User: The target is 60S ribosomal protein L27: MKKMGKFMKPGKVVMVLAGRYAGRKAVIVKNIDDGTSDRPYSHALVAGIDRYPRKVTTTMGKKKIAKRSKIKAFVKVFNYNHLMPTRYSVDIPLDKTVVNKDVFRDPALKRKARREAKVKFEERYKTGKNKWFFQKLRF

The starting binder is a nanobody: QVQLQESGGGLVQPGGSLRLSCAASGDISSALAMGWYRQSPGKQRELVATILDDGRTDHVYSVKGRFTISRENAKNAWYLQMNSLKPEDTGVYYCHALWLIDGDSWGQGTQVTVSS

Predicted starting complex, target first:
């Protein structure tokens, strides 16, 4: 078992390195450093940003701000090999009864988990906090 | 896009040492994080060591005490010092850096072969 868990703690911002969401930023929701029987490697549940919000200013109307502040979120389990940690952390309060590993057994639970992440990310974005997490990286 | 180039690989006997270098075309002080990865024959690429822009490092359990990741800003490069090499360390080693604004970069890899 290849354990590398020093940085992989709840709230840590990581970049996804592989798969559909490569290049996206995500936050660790639950780290599983020692693996499980069905995943015998270090892995983590993350919630991340698939579609980033656009810039808003105080001079924009409320309708334009609402449209630009929309976020598309994802939830997924990743092998640590596919995550790059950063020094950034966020304290976005995701409801762990909604966002957990059991959601992948049921499409309806997975949709609820994505919605929870979307709602909480949008709330945080509107406060102006955690700006780097919400900034789309150029590639 | 910032370019990365690894060097320092080669053939070495078990117990030997190598020092890998990762040179960048851009200023490495703009990197948020850098990692060394390796890909052994028939296996997926795996993370070996990470260094963050604040200097903190982590290494996978299998290389702790033997490998050390480092950064030298004066030389604009990252390094992986590999000591007490074992046959299972054989593979292609890649550097990967995450930049503050410009996304990420991968190098093309350098071969490390540990064989008697």

Where do they meet?

Advisor: The nanobody's CDR2 lies against the target's Met4 to Phe7 loop and Pro85 to Arg87. CDR1 reaches target Met84, Tyr88 and Trp132, while CDR3 spans Met15, Leu17 and Arg138. Numbering is sequential along each chain, not an antibody scheme. None of these binders has been made or tested; all structures and binding effects are predictions.

User: With the best design so far as the template, what does the binder mutation L52S do?

Advisor: Predicted binding is much weaker. Leu52 in CDR2 rests against target Phe7, Pro85 and Thr86, and the serine candidate cannot be placed reliably. A small polar group probably leaves that largely nonpolar patch uncovered.

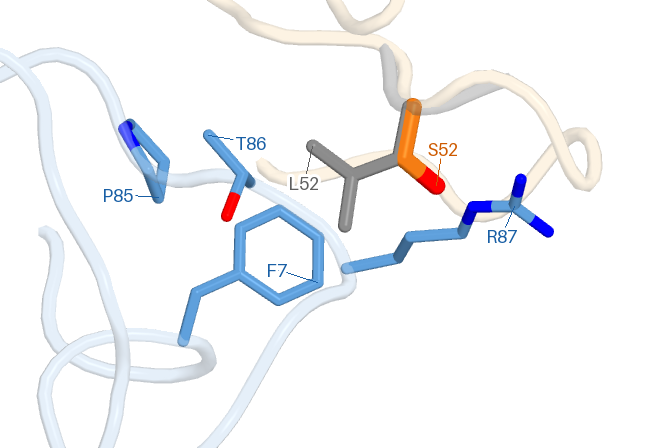
L52S overlaid on the earlier pose near target Phe7, Pro85 and Thr86, with the old side chain gray, the new one orange and target residues blue. Throughout, dashed lines are the polar contacts of just the one model drawn; the text goes by what most predictions agree on, which may be fewer bonds.

User: What about D58Y with D102K?

Advisor: This candidate is far inferior by the score, and its position is uncertain. Asp58 in CDR2 nestles against target Met4, Lys6 and Phe7 and hydrogen-bonds to the Lys6 backbone. Asp102 in CDR3 grazes target Arg138. Tyrosine may be too bulky, or lysine repelled by the arginine.

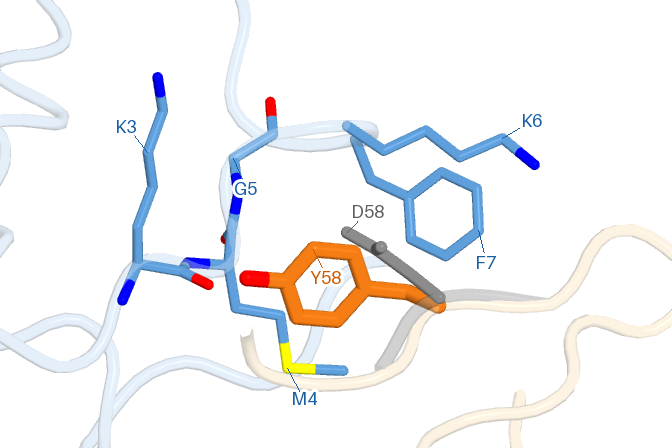
D58Y overlaid on the earlier pose beside target Met4, Lys6 and Phe7.

User: And D54Q with L100S?

Advisor: Predicted binding is far weaker, with no dependable model of the complex. Asp54 in CDR2 only brushes target Arg87, and Leu100 in CDR3 has a backbone hydrogen bond to target Trp132. Serine could keep that bond, so the contacts leave the drop unexplained.

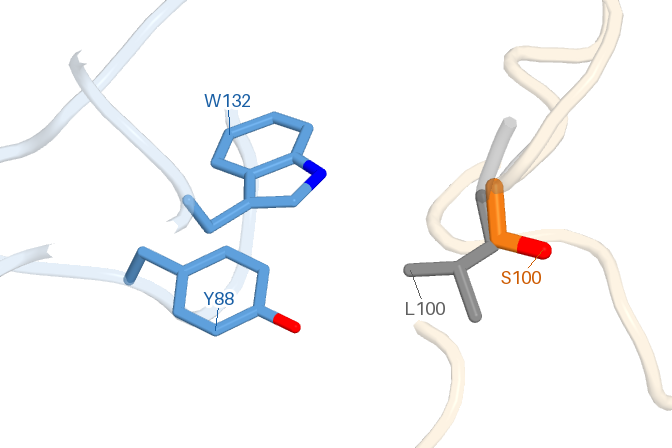
L100S overlaid on the earlier pose near target Tyr88 and Trp132.

User: How do G35A and L52Y fare?

Advisor: By the score they are much inferior, and no clear binding mode emerges. Gly35 in CDR1 lies just within reach of target Met84, so a methyl group may crowd it. Alternatively, tyrosine may overfill leucine's place by target Phe7 and Pro85.

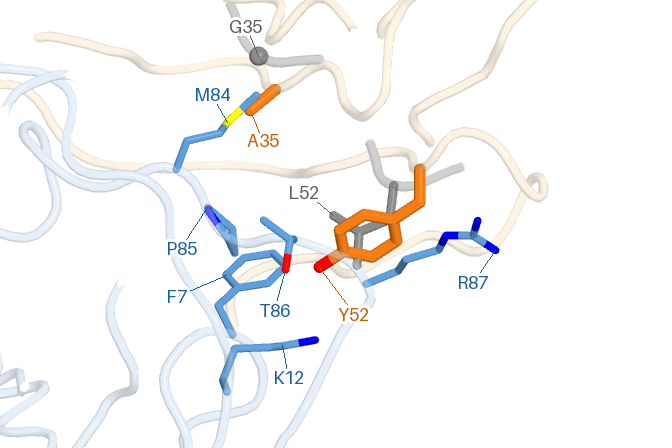
L52Y and G35A with target Phe7, Met84, Pro85 and Thr86.

User: What happens with D53Y and I101Y?

Advisor: Predicted binding becomes much weaker, and the candidate's placement is unreliable. Tyrosine cannot reproduce the salt bridge from CDR2's Asp53 to target Arg87. Ile101 in CDR3 pairs backbone to backbone with target Arg138, which a bulky ring might disturb. Either mutation could be responsible.

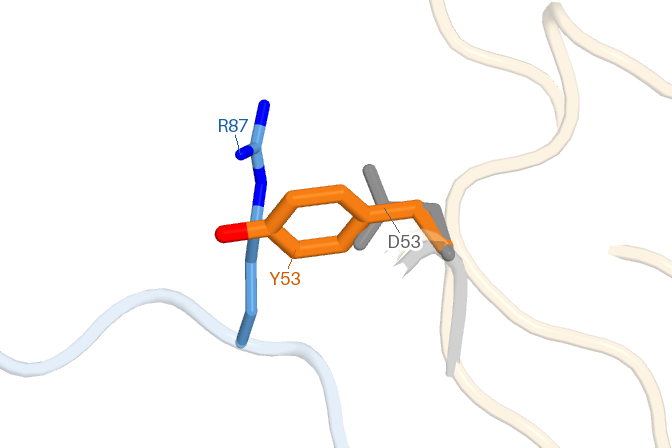
D53Y overlaid on the earlier pose beside target Arg87.

User: What of I101L and D104F, both in CDR3?

Advisor: Predicted binding is stronger, making this the template. Asp104 lies against target Met15, whereas Phe104 meets target Phe139. Leu101 only skims target Arg138, without the backbone bond. Removing a charge from nonpolar surroundings plausibly helps, though the two mutations are not separated.

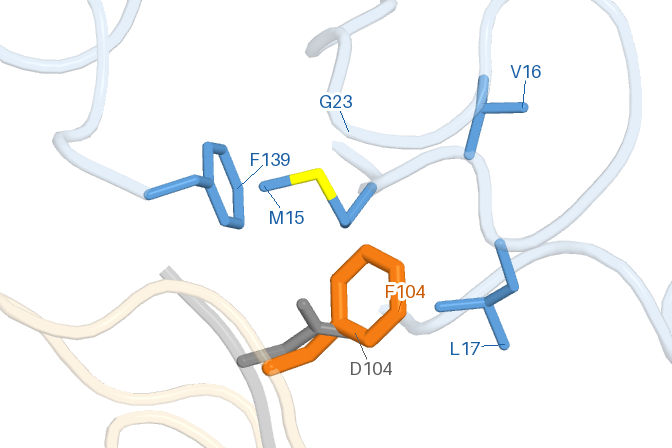
D104F among target Met15, Leu17 and Phe139.

User: Next, R56V with L101A?

Advisor: The candidate is inferior by the score. In CDR2, Val56 keeps arginine's contact with target Phe7 and removes a positive charge near target Lys12. Ala101, like leucine, hardly reaches target Arg138. Binder Leu98 gains target Phe139, but Leu47 and Asp58 lose target Met4, which may outweigh the electrostatic relief.

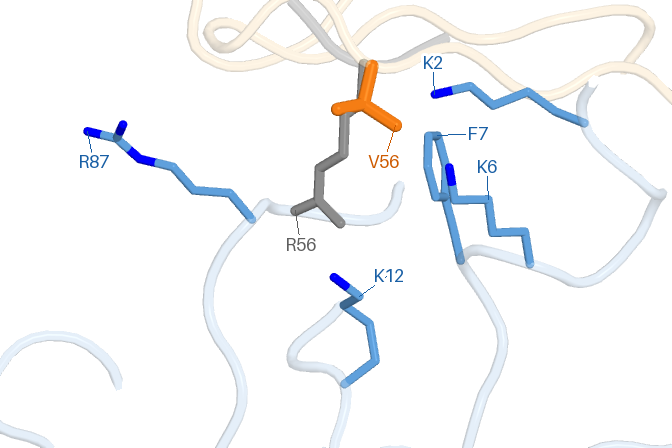
R56V near target Lys6, Phe7 and Lys12.

User: And F104I alone?

Advisor: It gives stronger predicted binding and becomes the template. Ile104 keeps target Phe139 and adds Met15 and Leu17, suggesting that a compact, branched side chain fits this hydrophobic patch better than a ring. Binder Tyr37 also gains target Leu17 and Leu100 engages target Trp132, although Val60 loses target Met4.

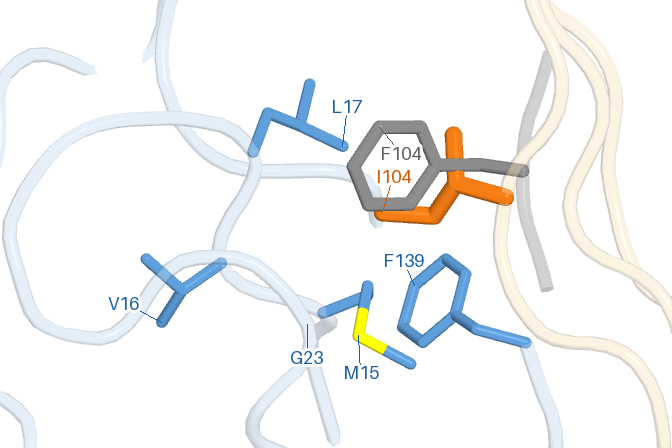
F104I among target Met15, Leu17 and Phe139.

User: What do G103F and I104L do?

Advisor: Together they are far inferior by the score. Gly103 sits at the fringe of target Leu137 and Arg138, while Phe103 reaches Phe139. Leu104 retains only target Leu17. Binder Leu32, Tyr37 and Leu52 lose target Tyr88, Leu17 and Pro85, respectively. Despite new contacts from binder Gln44 and Asp58, the nanobody seems to shift into a poorer fit.

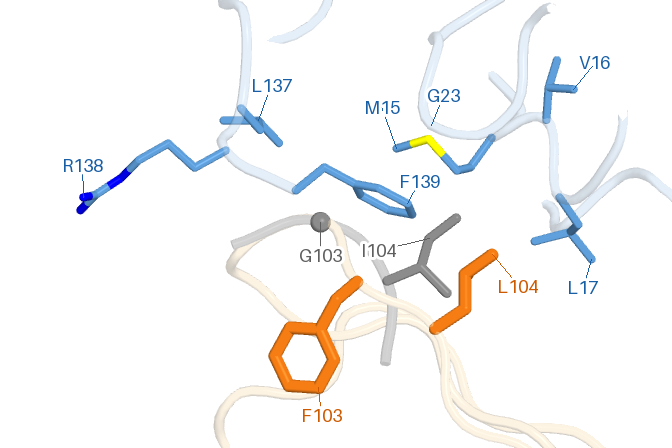
I104L and G103F with target Met15, Leu17, Arg138 and Phe139.

User: How about D58V?

Advisor: Predicted binding is much weaker, leaving no trustworthy arrangement. Valine's side chain cannot make aspartate's hydrogen bond to the target's Lys6 backbone. As the only mutation, it suggests that nonpolar contact with target Met4 and Phe7 is not enough here.

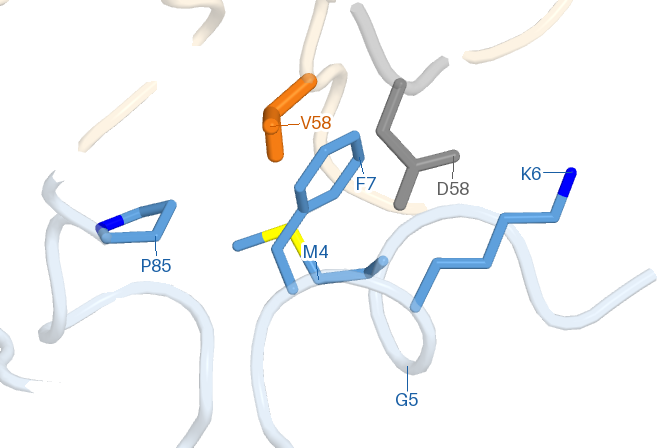
D58V beside target Met4, Lys6 and Phe7.

User: And H96F, at the base of CDR3?

Advisor: The score rates it far inferior, and where it binds is unresolved. His96 only grazes target Met84 in the template, so direct contacts explain little. Histidine's smaller size or polarity may help support the loop.

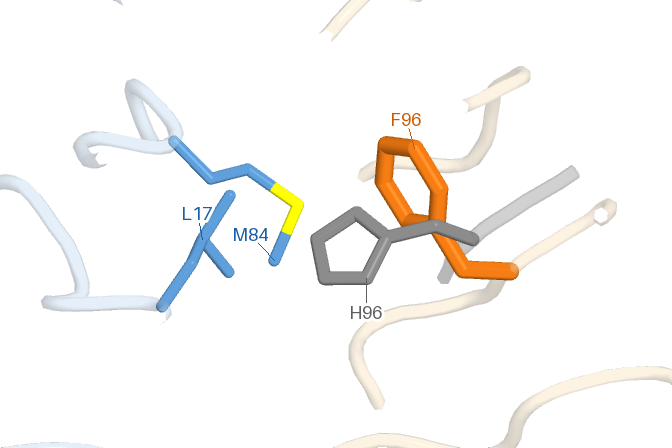
H96F near target Leu17 and Met84.

User: What comes of R56D with L101R?

Advisor: This candidate is superior by the score and takes over as the template. Asp56 keeps target Phe7 and exchanges the like-charge approach to Lys12 for a salt bridge with Lys6. Arg101 keeps the backbone bond that Leu101 now makes to target Arg138, despite the neighboring positive charges. Binder Tyr37 gains target Met84. The salt bridge is a plausible cause, but both mutations may contribute.

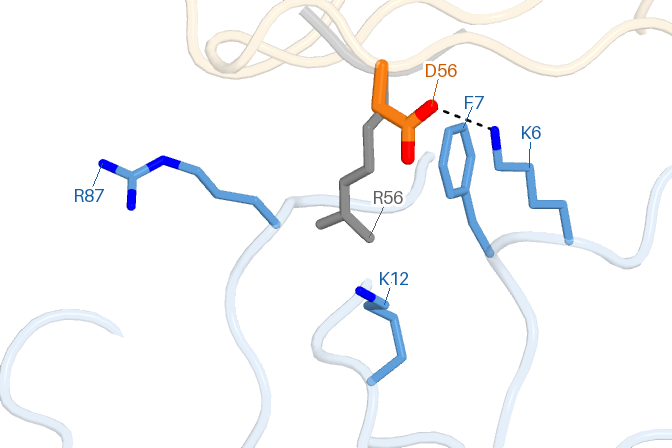
R56D with target Lys6, Phe7 and Lys12.

User: What about A33G and L98S?

Advisor: They leave predicted binding far weaker. In CDR1, Gly33 loses most of alanine's contact with target Met84. In CDR3, Ser98 still meets target Met15, but offers less nonpolar surface. Binder Leu32 and Tyr37 also lose contacts, and gains at His96 and Leu100 apparently do not compensate.

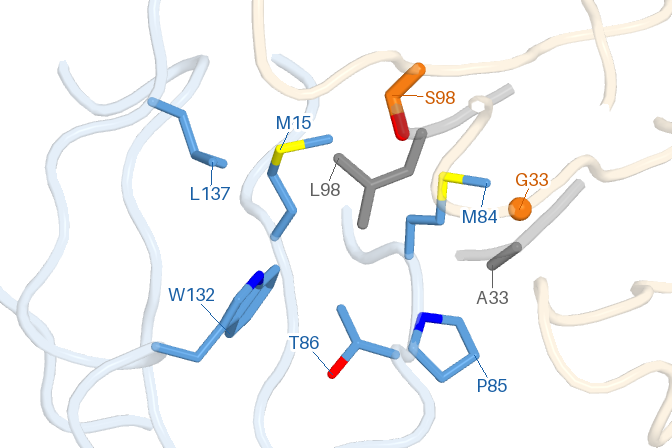
L98S and A33G with target Met15, Met84 and Trp132.

User: And L52S with L100I?

Advisor: The pair is much inferior by the score, with no credible docked structure. Leu52 now also touches target Arg87, and Leu100 has its backbone bond to target Trp132. Given its earlier result alone, L52S could account for the loss, so isoleucine's effect is unknown.

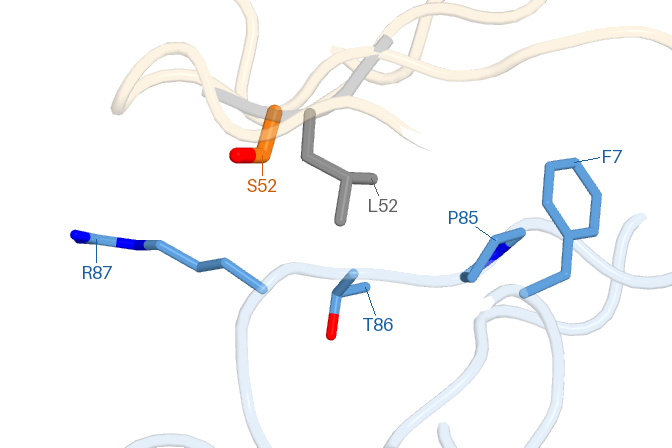
L52S near target Phe7, Pro85, Thr86 and Arg87.

User: How does R101L with I104F compare?

Advisor: Weaker binding is predicted. Leu101 loses the backbone bond to target Arg138 and only brushes it and Gln135. Phe104 keeps target Met15 and Leu17 and adds Phe139, while binder His96 gains Leu17 and Met84. Extra contacts need not mean a better fit, and the result agrees with the earlier preference for Ile104.

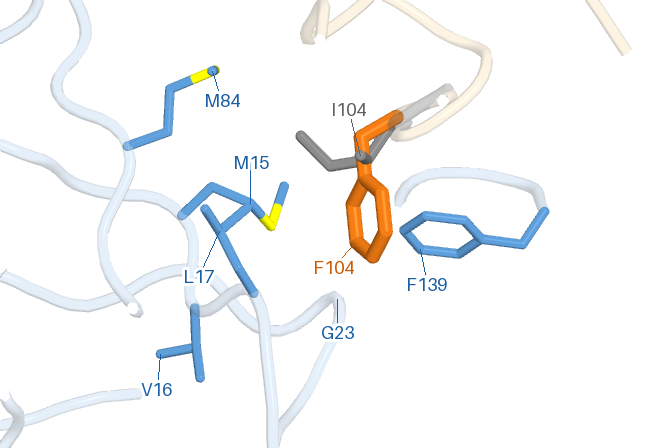
I104F among target Met15, Leu17 and Phe139.

User: What about D56R with I104D?

Advisor: Restoring these starting residues is far inferior by the score. Arg56 gives up the salt bridge to target Lys6 and again approaches Lys12. Asp104 keeps target Met15 but loses Leu17. Both charges seem poorly placed, despite added contacts from binder Tyr61 and His96.

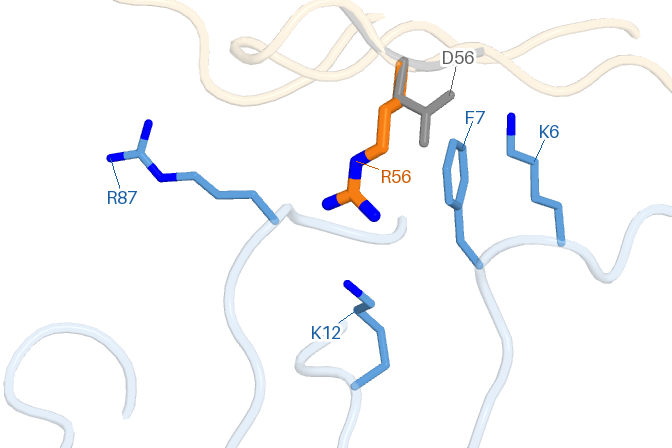
D56R near target Lys6, Phe7 and Lys12.

User: And D56M by itself?

Advisor: Predicted binding is much weaker. Met56 still touches target Phe7 but cannot form the Lys6 salt bridge. Binder Leu100 and Arg101 also lose their backbone bonds, and Ile104 loses target Leu17. This isolated mutation suggests that aspartate's charge helps seat the whole nanobody.

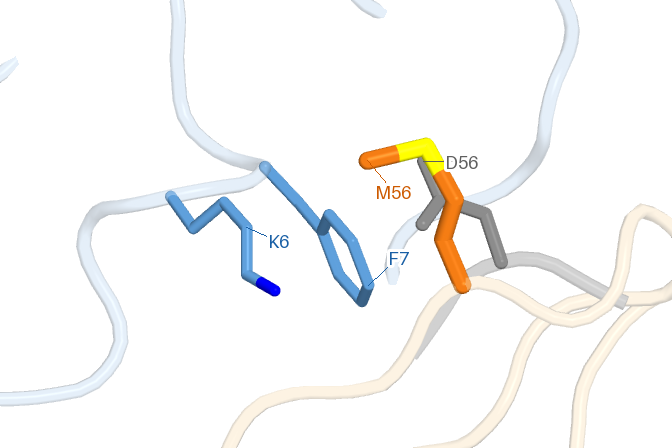
D56M beside target Lys6 and Phe7.

User: What do D58E and R101G give?

Advisor: A far inferior score and no reliable complex. Glutamate keeps the charge but may be too long for Asp58's hydrogen bond to the target's Lys6 backbone. Glycine could loosen CDR3 where it pairs with target Arg138. The two effects cannot be told apart.

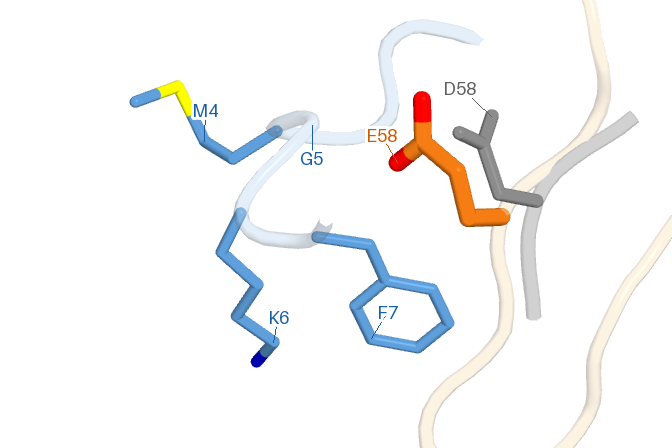
D58E beside target Met4, Lys6 and Phe7.

User: Which design is best overall?

Advisor: The template carrying R56D, I101R and D104I relative to the start. Its predicted binding is far stronger than the starting design's, and its interface is modelled with confidence: QVQLQESGGGLVQPGGSLRLSCAASGDISSALAMGWYRQSPGKQRELVATILDDGDTDHVYSVKGRFTISRENAKNAWYLQMNSLKPEDTGVYYCHALWLRDGISWGQGTQVTVSS

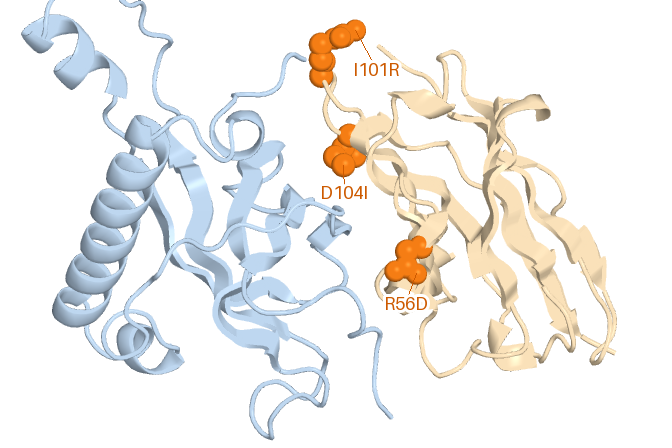
The final complex, with the target pale blue, the binder pale orange and side chains differing from the start as orange spheres.

User: What does this target want from a binder?

Advisor: The predictions favor short acidic side chains in CDR2: Asp56 for target Lys6, Asp58 for that lysine's backbone and, less directly supported, Asp53 for Arg87. They also favor well-fitted hydrophobic groups, with Leu52 on target Phe7 and Pro85 and Ile104 on Met15 and Leu17. Binder Ala33 and Leu98 probably help by covering target Met84 and Met15, while CDR3's backbone bonds to target Trp132 and Arg138 appear worth preserving.

They disfavor serine at binder position 52, methionine at 56, valine at 58 and phenylalanine at 96, and rank phenylalanine below isoleucine at 104. Paired mutations also caution against arginine at 56, aspartate at 104 and added bulk at 52, 58 or 103.